A β-sheet face that mixes greasy and polar side chains sets a binder two tasks at once: covering exposed hydrophobic surface, and finding partners for the polar groups it takes away from water. The site here is such a face on MliC from Rhodobacterales, the membrane-bound lysozyme inhibitor of c-type lysozyme, and the binder is a 122-residue nanobody. All structures and binding outcomes here come from computation, not experiment.

Target sequence: MKKIALLLAFLPAAAFAEERVFECDAPDAEHPEMAAKLVKYDGQQKGHITIGDIDKDVDVFPGLDTLTYLYIGDGYTLHYNVHPEKGTFDYSASGSKSGWGKGACREITGQ

Starting nanobody: EVQLVESGGGLVQPGGSLTLSCAASGFTIRGYLLAWYRQAPGKKRELVAGINRDGYINYADSVKGRFTISRDNAKNSVYLQMNSLRAEDTAVYYCAAFYEDPYDYERPLQYWGQGTLVTVSS

This is the structural model for those sequences.
Amino acid sequence: MKKIALLLAFLPAAAFAEERVFECDAPDAEHPEMAAKLVKYDGQQKGHITIGDIDKDVDVFPGLDTLTYLYIGDGYTLHYNVHPEKGTFDYSASGSKSGWGKGACREITGQ
Amino acid sequence: EVQLVESGGGLVQPGGSLTLSCAASGFTIRGYLLAWYRQAPGKKRELVAGINRDGYINYADSVKGRFTISRDNAKNSVYLQMNSLRAEDTAVYYCAAFYEDPYDYERPLQYWGQGTLVTVSS
Repeated sequence: MKKIALLLAFLPAAAFAEERVFECDAPDAEHPEMAAKLVKYDGQQKGHITIGDIDKDVDVFPGLDTLTYLYIGDGYTLHYNVHPEKGTFDYSASGSKSGWGKGACREITGQ
Repeated sequence: EVQLVESGGGLVQPGGSLTLSCAASGFTIRGYLLAWYRQAPGKKRELVAGINRDGYINYADSVKGRFTISRDNAKNSVYLQMNSLRAEDTAVYYCAAFYEDPYDYERPLQYWGQGTLVTVSS
């Protein structure tokens, strides 16, 4: 099921559906599961998240200098806020995964 | 002290309209992404609409063309105009706020309201 983003990247007829890919480090050694791969689909307010066991398409809110990813799980919510020009992110979680943090988040270019 | 309070829910017939309001107190909404979520019985909570601090808007596909989100920073409120309501729009509707300041990590980054019930029934 991870192939949605990869399939879009390898289909020549879909060359206009480029993606932005971000790899965000775990915010600290105690929360390795909060490391994230975050994808924004070009031309859409949609993307994909891979965070621990979560592997889902989500809505993405682009701003002037941010991309915001919101995910509602069973008994928790995740909010990841990517700052592409700064190379950072912050996150917050409510419910059973409650917490927050910040870290480095690198855009993967030239793949 | 910090609250999001939804109002405007109720019983409406299919094809009808409602306006939901969400008023914030204890903080200013200016720096926040604001969103409406809904949860029908037995279903997961889902995004309905969101509007970020810069005015960028996103809608769930199931509500595009029928619902309109707006924000009024001066009144510290966010609204959801719901038109052409259908039975499948029946749910508890929640207001949420997610902080978007990239350099301020010293406050809670998300708030949720208690919800307002919308029932679409004959």

Residues are numbered sequentially along each chain, not by an antibody scheme. At the start, the nanobody's CDR2 lies against target Gln45 and the stretch from Phe61 to Leu64, its framework covers target Ile72, and CDR3 reaches across to target Trp100. Each variant is made from, and compared with, the best design so far, called the template.

Arg53→Asn/Tyr105→Trp leaves predicted affinity about where it is, so the starting design remains the template. In CDR2, Arg53 only grazes target Asp65, and Asn finds no lasting partner. In CDR3, Tyr105 rests against target Asp90 and Trp100, while the larger indole lies against target Trp100 and Lys102. The ring trades one neighbour for another with no evident net benefit.

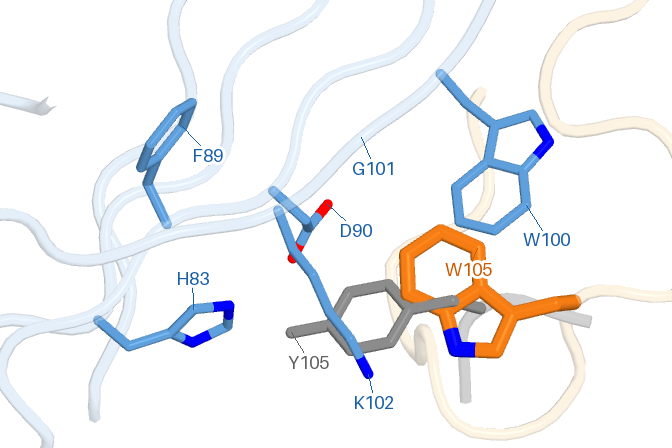
Tyr105→Trp, with the old side chain in gray, the new one in orange, and target residues including Asp90, Trp100 and Lys102 in blue. Each close-up shows one of several predicted models, with close polar atoms joined by dashes; only those that persist from model to model count as bonds in the text.

Tyr105→Arg comes out level with the template in the prediction and is not kept. Arginine could in principle pair with target Asp90 or stack on target Trp100, but in the model it merely brushes the latter. The tyrosine's packing disappears at no clear cost, which suggests that it contributes little.

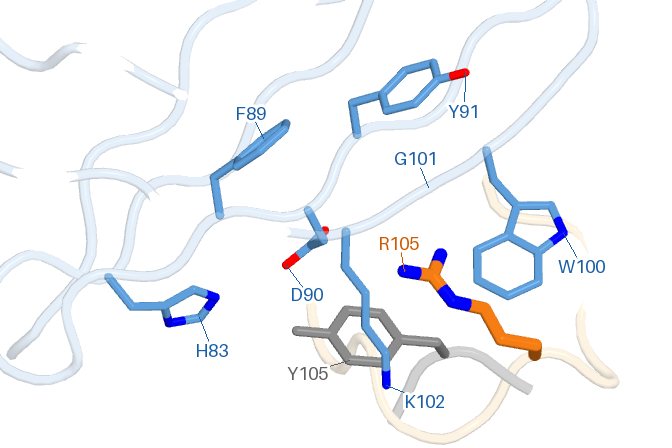
Tyr105→Arg beside target Asp90, Trp100 and Lys102.

With Leu33→Tyr, predicted affinity decreases sharply. This CDR1 leucine nestles against target Phe61 and Thr68, and the variant cannot be placed on MliC with confidence. There are therefore no new contacts to read, but a plausible explanation is that a long, rigid phenol does not fit the space that leucine fills.

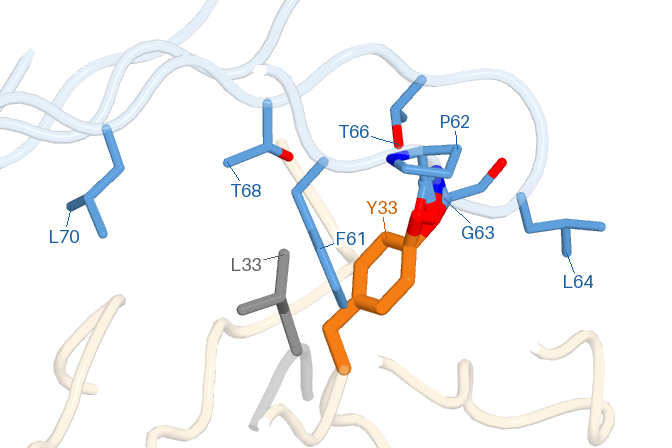
Leu33→Tyr with target Phe61, Thr68 and Leu70.

Tyr105→Gln makes no appreciable difference to the prediction, and the template stands. Glutamine gives up the ring's packing on target Asp90 and keeps only a glancing contact with target Trp100. Since aromatic, cationic and neutral polar side chains fare alike, position 105 appears to carry little of this interface.

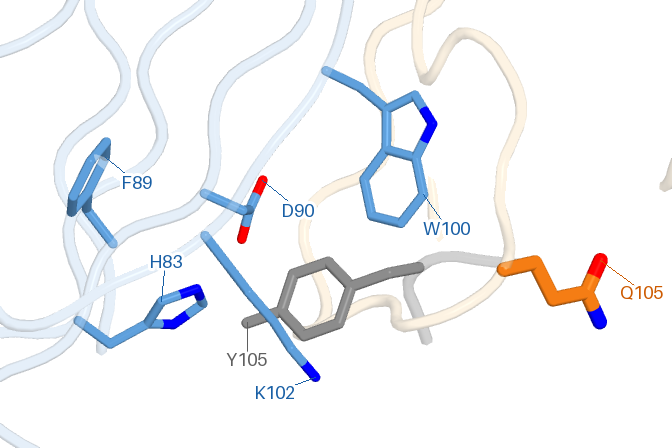
Tyr105→Gln near target His83, Asp90 and Trp100.

Predicted affinity holds steady with Gln110→Ser, which is not carried forward. The CDR3 glutamine hydrogen-bonds to three target hydroxyl residues, Thr77, Ser92 and Ser94, whereas the shorter serine reaches only Ser94. The lost bonds may be worth little because those hydroxyls can bond to water instead.

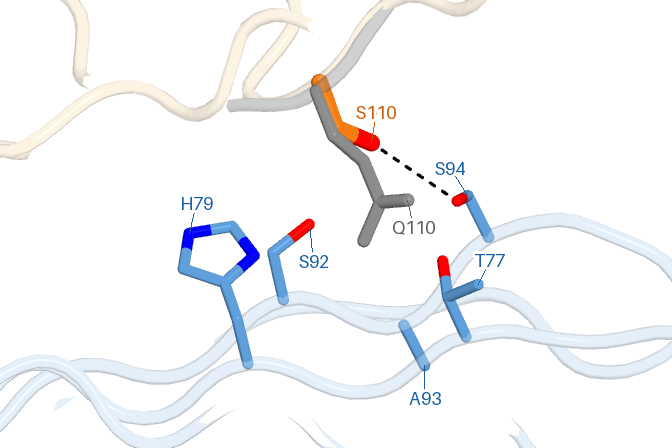
Gln110→Ser opposite target Thr77, Ser92 and Ser94.

Asn58→Leu/Tyr103→Trp/Gln110→Asp comes out ahead in the prediction and becomes the template. In CDR2, Leu58 keeps the asparagine's contacts with target Gln45 and Phe61 and adds target Asp59, putting hydrocarbon beside the phenyl ring in place of an amide. In CDR3, Tyr103 has no stable partner, but Trp103 lies against target Lys102, whose long methylene chain suits an indole. Asp110 gives up the glutamine's hydrogen bonds and only skims target His79, Ser92 and Ser94.

The rest of CDR3 adjusts too: binder Arg107 replaces Tyr105 against target Trp100, and binder Leu109 leaves target Ser92. Added packing could explain the gain, but this variant cannot apportion it among the three swaps.

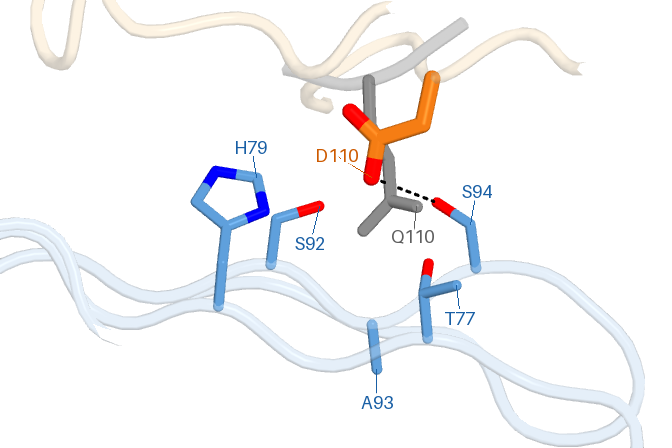
Gln110→Asp with target His79, Ser92 and Ser94.

Glu106→Asp/Asp110→Arg falls far behind in the prediction. In the template, Glu106 has no settled contact with MliC and Asp110 only light ones, yet the variant yields no reliable model of the complex. A bulky cation at 110 may be hard to accommodate against the sheet, or shortening residue 106 may disturb CDR3. The two effects cannot be separated here.

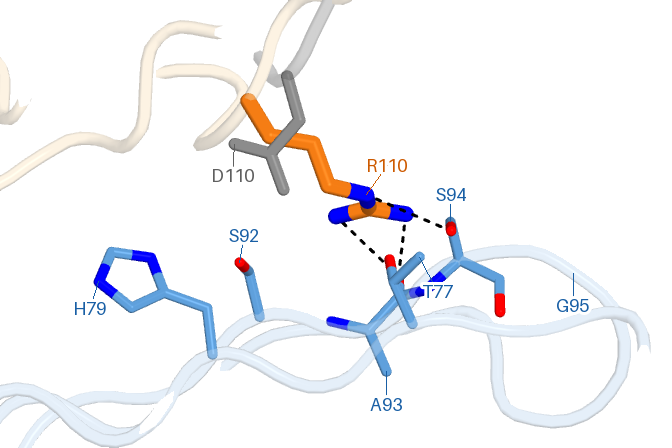
Asp110→Arg with target Thr77, His79, Ser92 and Ser94.

With Ile29→Phe/Pro102→Phe, predicted affinity increases, and both swaps join the template. Position 29 in CDR1 makes no sustained contact with MliC before or after. In CDR3, Pro102 leans on target His83, whereas Phe102 lies against target Asp90, Tyr91 and Trp100 and hydrogen-bonds through its backbone to Asp90. Replacing proline frees a backbone NH, and the new ring has aromatic neighbours to meet.

Nearby, the backbone of binder Glu100 now bonds to target Asn81, and binder Asp101 takes over the contact with target His83. In CDR2, Arg53 gains a hydrogen bond to target Thr66. These changes suggest a better seated CDR3, although an indirect contribution from Phe29 is not excluded.

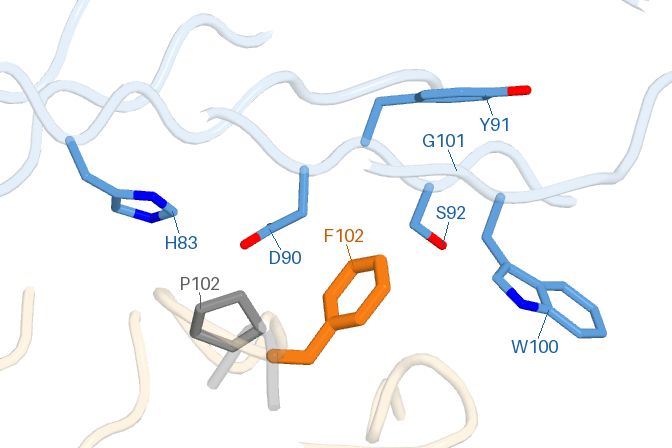
Pro102→Phe among target His83, Asp90, Tyr91 and Trp100.

Leu33→Tyr, made on this newer template, again lowers predicted affinity by a large margin. Where leucine fits against target Phe61 and Thr68, tyrosine leaves the nanobody without a trustworthy placement. The same result in two backgrounds strengthens the inference that room at this position is limited.

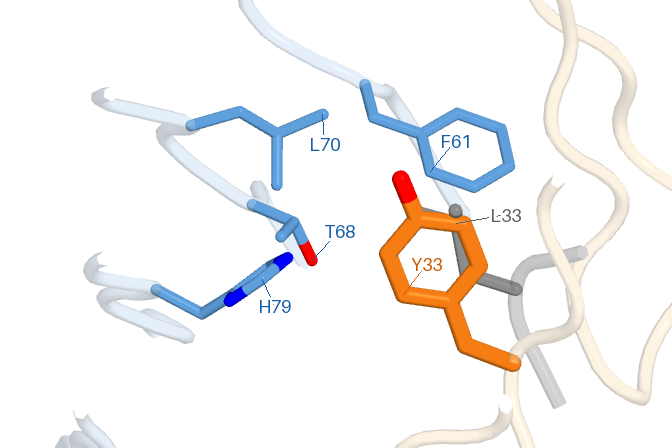
Leu33→Tyr beside target Phe61, Thr68, Leu70 and His79.

The prediction puts Leu58→Phe/Tyr99→Pro/Asp101→Gly far behind the template. Phe58 still meets target Gln45 and Phe61 but loses target Asp59. In CDR3, Tyr99 has a backbone hydrogen bond to target Asn81, while proline, which has no NH and restricts the backbone, makes only faint contact with target His79 and Asn81. Gly101 gives up the aspartate's packing on target His83 and its salt bridge to target Lys86, though it also removes a negative charge close to target Asp90.

The hydrogen bonds from binder Arg53 to target Thr66 and from binder Glu100 to target Asn81 also vanish, as does the contact of Phe102 with target Tyr91. Proline and glycine may together unseat the loop, but no single swap can be blamed.

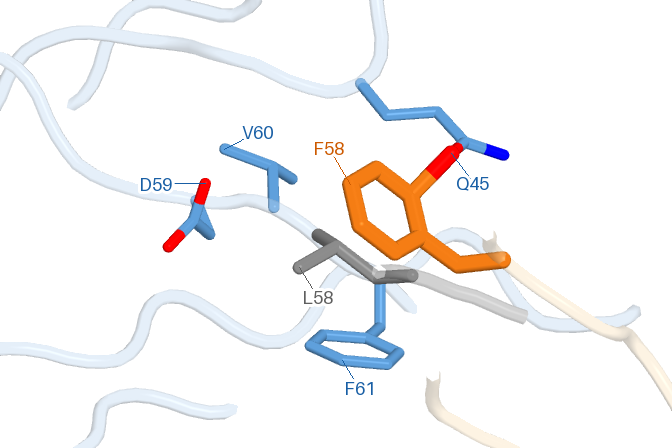
Leu58→Phe next to target Gln45, Asp59 and Phe61.

Ile51→Trp brings a steep decrease in predicted affinity. The CDR2 isoleucine hardly reaches target Phe61, and the variant has no dependable bound model, so contacts do not explain the loss. This position usually points into the nanobody's own fold, where an indole could push CDR2 out of shape.

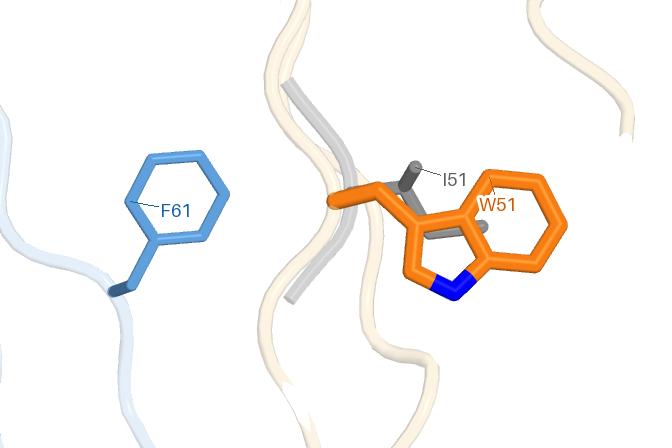
Ile51→Trp, laid onto the template's pose, with target Phe61.

Tyr99→Leu increases predicted affinity and gives the next template. Both residues hydrogen-bond to target Asn81 through the backbone, and neither side chain has a steady contact with MliC. The gains appear elsewhere: binder Phe102 adds packing against target Lys102, and framework Trp112 bonds to target Ser94. The effect is probably indirect, with leucine letting CDR3 settle more favorably.

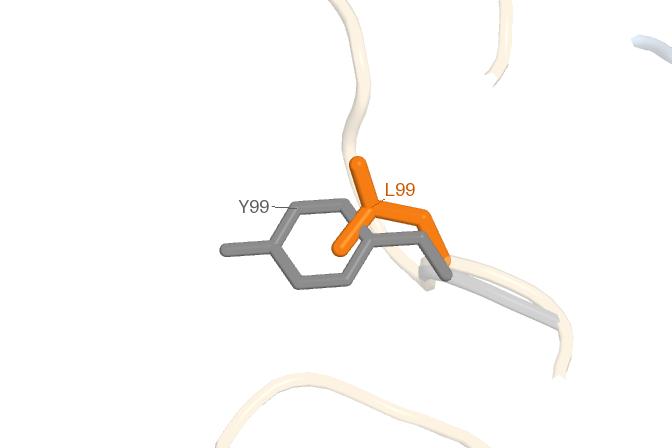
Tyr99→Leu, with no target residue close enough to be drawn.

Arg53→Ile/Asp110→Gln comes out far behind in the prediction. In the template, Arg53 forms a salt bridge with target Asp65 and a hydrogen bond with target Thr66, and isoleucine can supply neither. Asp110 by now bonds to target Ser92, while glutamine bonds to that residue, its backbone and target Ser94. Smaller contacts shuffle as well, with framework Leu47 moving from target Leu70 to Phe61 and binder Asn52 losing its hold on that ring. The lost ion pair is a plausible cost, though both swaps may contribute.

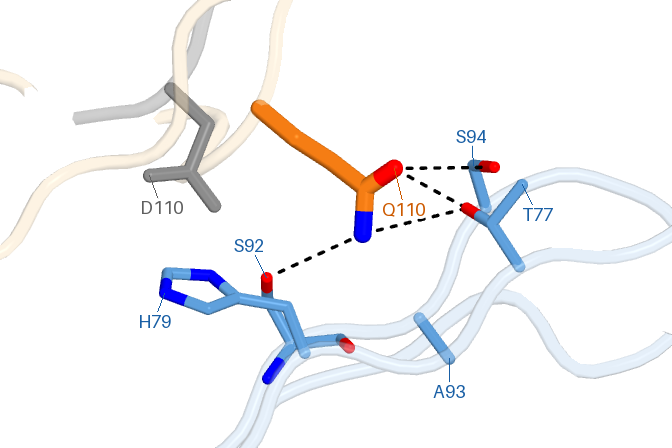
Asp110→Gln facing target Thr77, His79, Ser92 and Ser94.

For Asp110→Gln alone, predicted affinity decreases plainly, though less steeply. In place of the aspartate's bond to target Ser92, glutamine bonds to target His79 and Ser92 and to the target backbone at Thr77 and Ser92. Elsewhere, however, binder Phe102 loses its bond to target Asp90 and its packing on target Trp100, and binder Leu47 again leaves target Leu70.

A richer local network thus seems to come at the expense of the wider fit. Size alone is an unlikely reason, since serine and glutamine fare alike in the starting design, so the aspartate's charge may matter. The larger drop when Arg53→Ile is also present suggests that the arginine makes its own contribution.

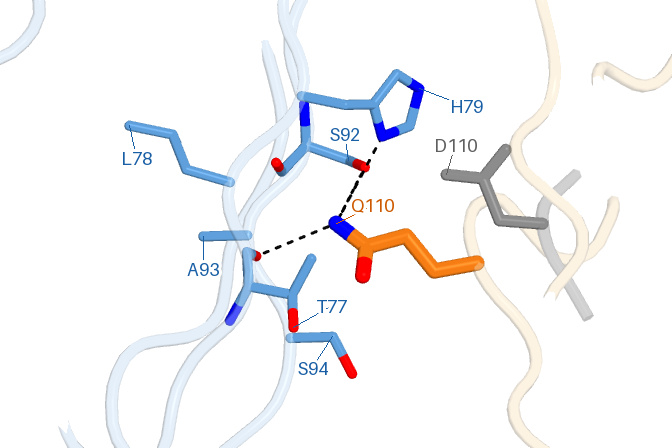
Asp110→Gln with target Thr77, Leu78, His79, Ser92 and Ser94.

Glu100→Gln/Phe102→Pro ends up behind the template in the prediction. The backbone of Glu100 bonds to target Asn81 and His83, whereas Gln100 bonds to target Thr68 instead. Proline at 102 still touches target Asp90 but loses the backbone bond to it, along with the packing on target Tyr91, Trp100 and Lys102. This fits a useful role for Phe102, although the accompanying swap prevents a clean test.

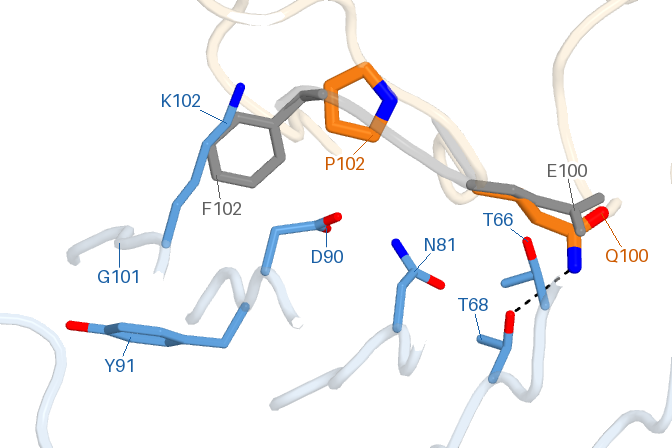
Glu100→Gln/Phe102→Pro with target Thr68, Asn81, Asp90, Tyr91 and Lys102.

Predicted affinity decreases with Gly31→Asn/Glu106→Ser/Asp110→Gln. Position 31 in CDR1 has no regular partner either way, and Ser106 loses only the glutamate's fleeting contact with target Trp100. Gln110 again makes a broader network than aspartate, bonding to target Thr77, Ser92 and Ser94. Meanwhile binder Leu47, Asn52 and Arg53 lose their contacts with target Leu70, Phe61 and Thr66, respectively. The outcome resembles that of Asp110→Gln alone, with no sign that the other swaps compensate.

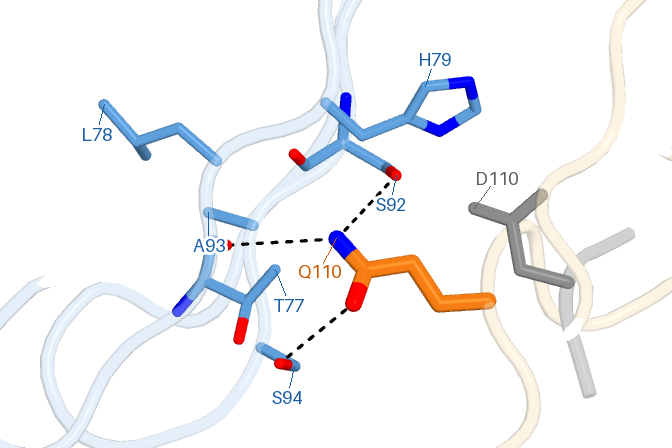
Asp110→Gln alongside target Thr77, His79, Ser92 and Ser94.

The best design overall is the template reached with Tyr99→Leu, which carries Ile29→Phe/Asn58→Leu/Tyr99→Leu/Pro102→Phe/Tyr103→Trp/Gln110→Asp. It comes out far ahead of the starting nanobody in the prediction, and its interface is modelled with confidence.

Final sequence: EVQLVESGGGLVQPGGSLTLSCAASGFTFRGYLLAWYRQAPGKKRELVAGINRDGYILYADSVKGRFTISRDNAKNSVYLQMNSLRAEDTAVYYCAAFLEDFWDYERPLDYWGQGTLVTVSS

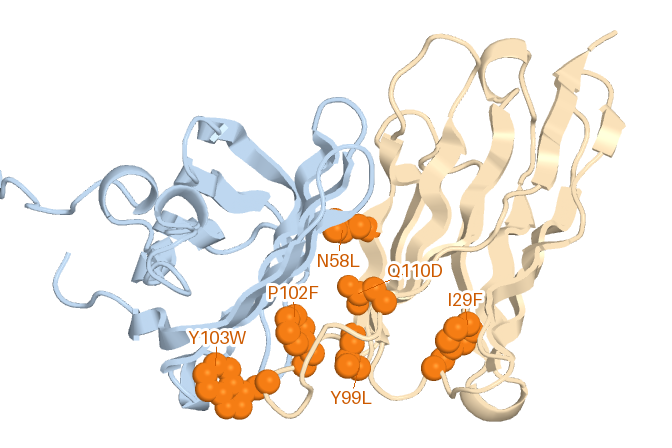
The whole final complex, with MliC in pale blue, the nanobody in pale orange, and the side chains that differ from the start as orange spheres.

Around target Phe61, the predictions favor hydrophobic side chains of moderate size: leucine at binder positions 33 and 58, with isoleucine retained at 51. Binder Tyr37, Leu47 and Phe98 cover the adjoining target Leu70 and Ile72, though no swap tests them. At the target loop bearing Asp65 and Thr66, the favored residue is Arg53, a long cation that can make both a salt bridge and a hydrogen bond.

In CDR3, the predictions favor a backbone at 99 to 102 that can hydrogen-bond to target Asn81, His83 and Asp90, with leucine preferred to tyrosine at 99 and Asp101 paired with target Lys86. Aromatic rings at 102 and 103 cover the patch around target Tyr91, Trp100 and Lys102. The evidence for binder positions 58 and 101 to 103 comes only from combined swaps. Aspartate is preferred to glutamine at 110, while 105 tolerates varied side chains, at least in the starting design.

The predictions disfavor large aromatics at binder positions 33 and 51 and the loss of Arg53. They also go against the combinations that bring proline or glycine into 99 to 102, or arginine to 110. Extra hydrogen bonds to the target's serine and threonine patch bring no predicted gain in themselves, so a swap there is best judged by how the whole interface sits afterwards.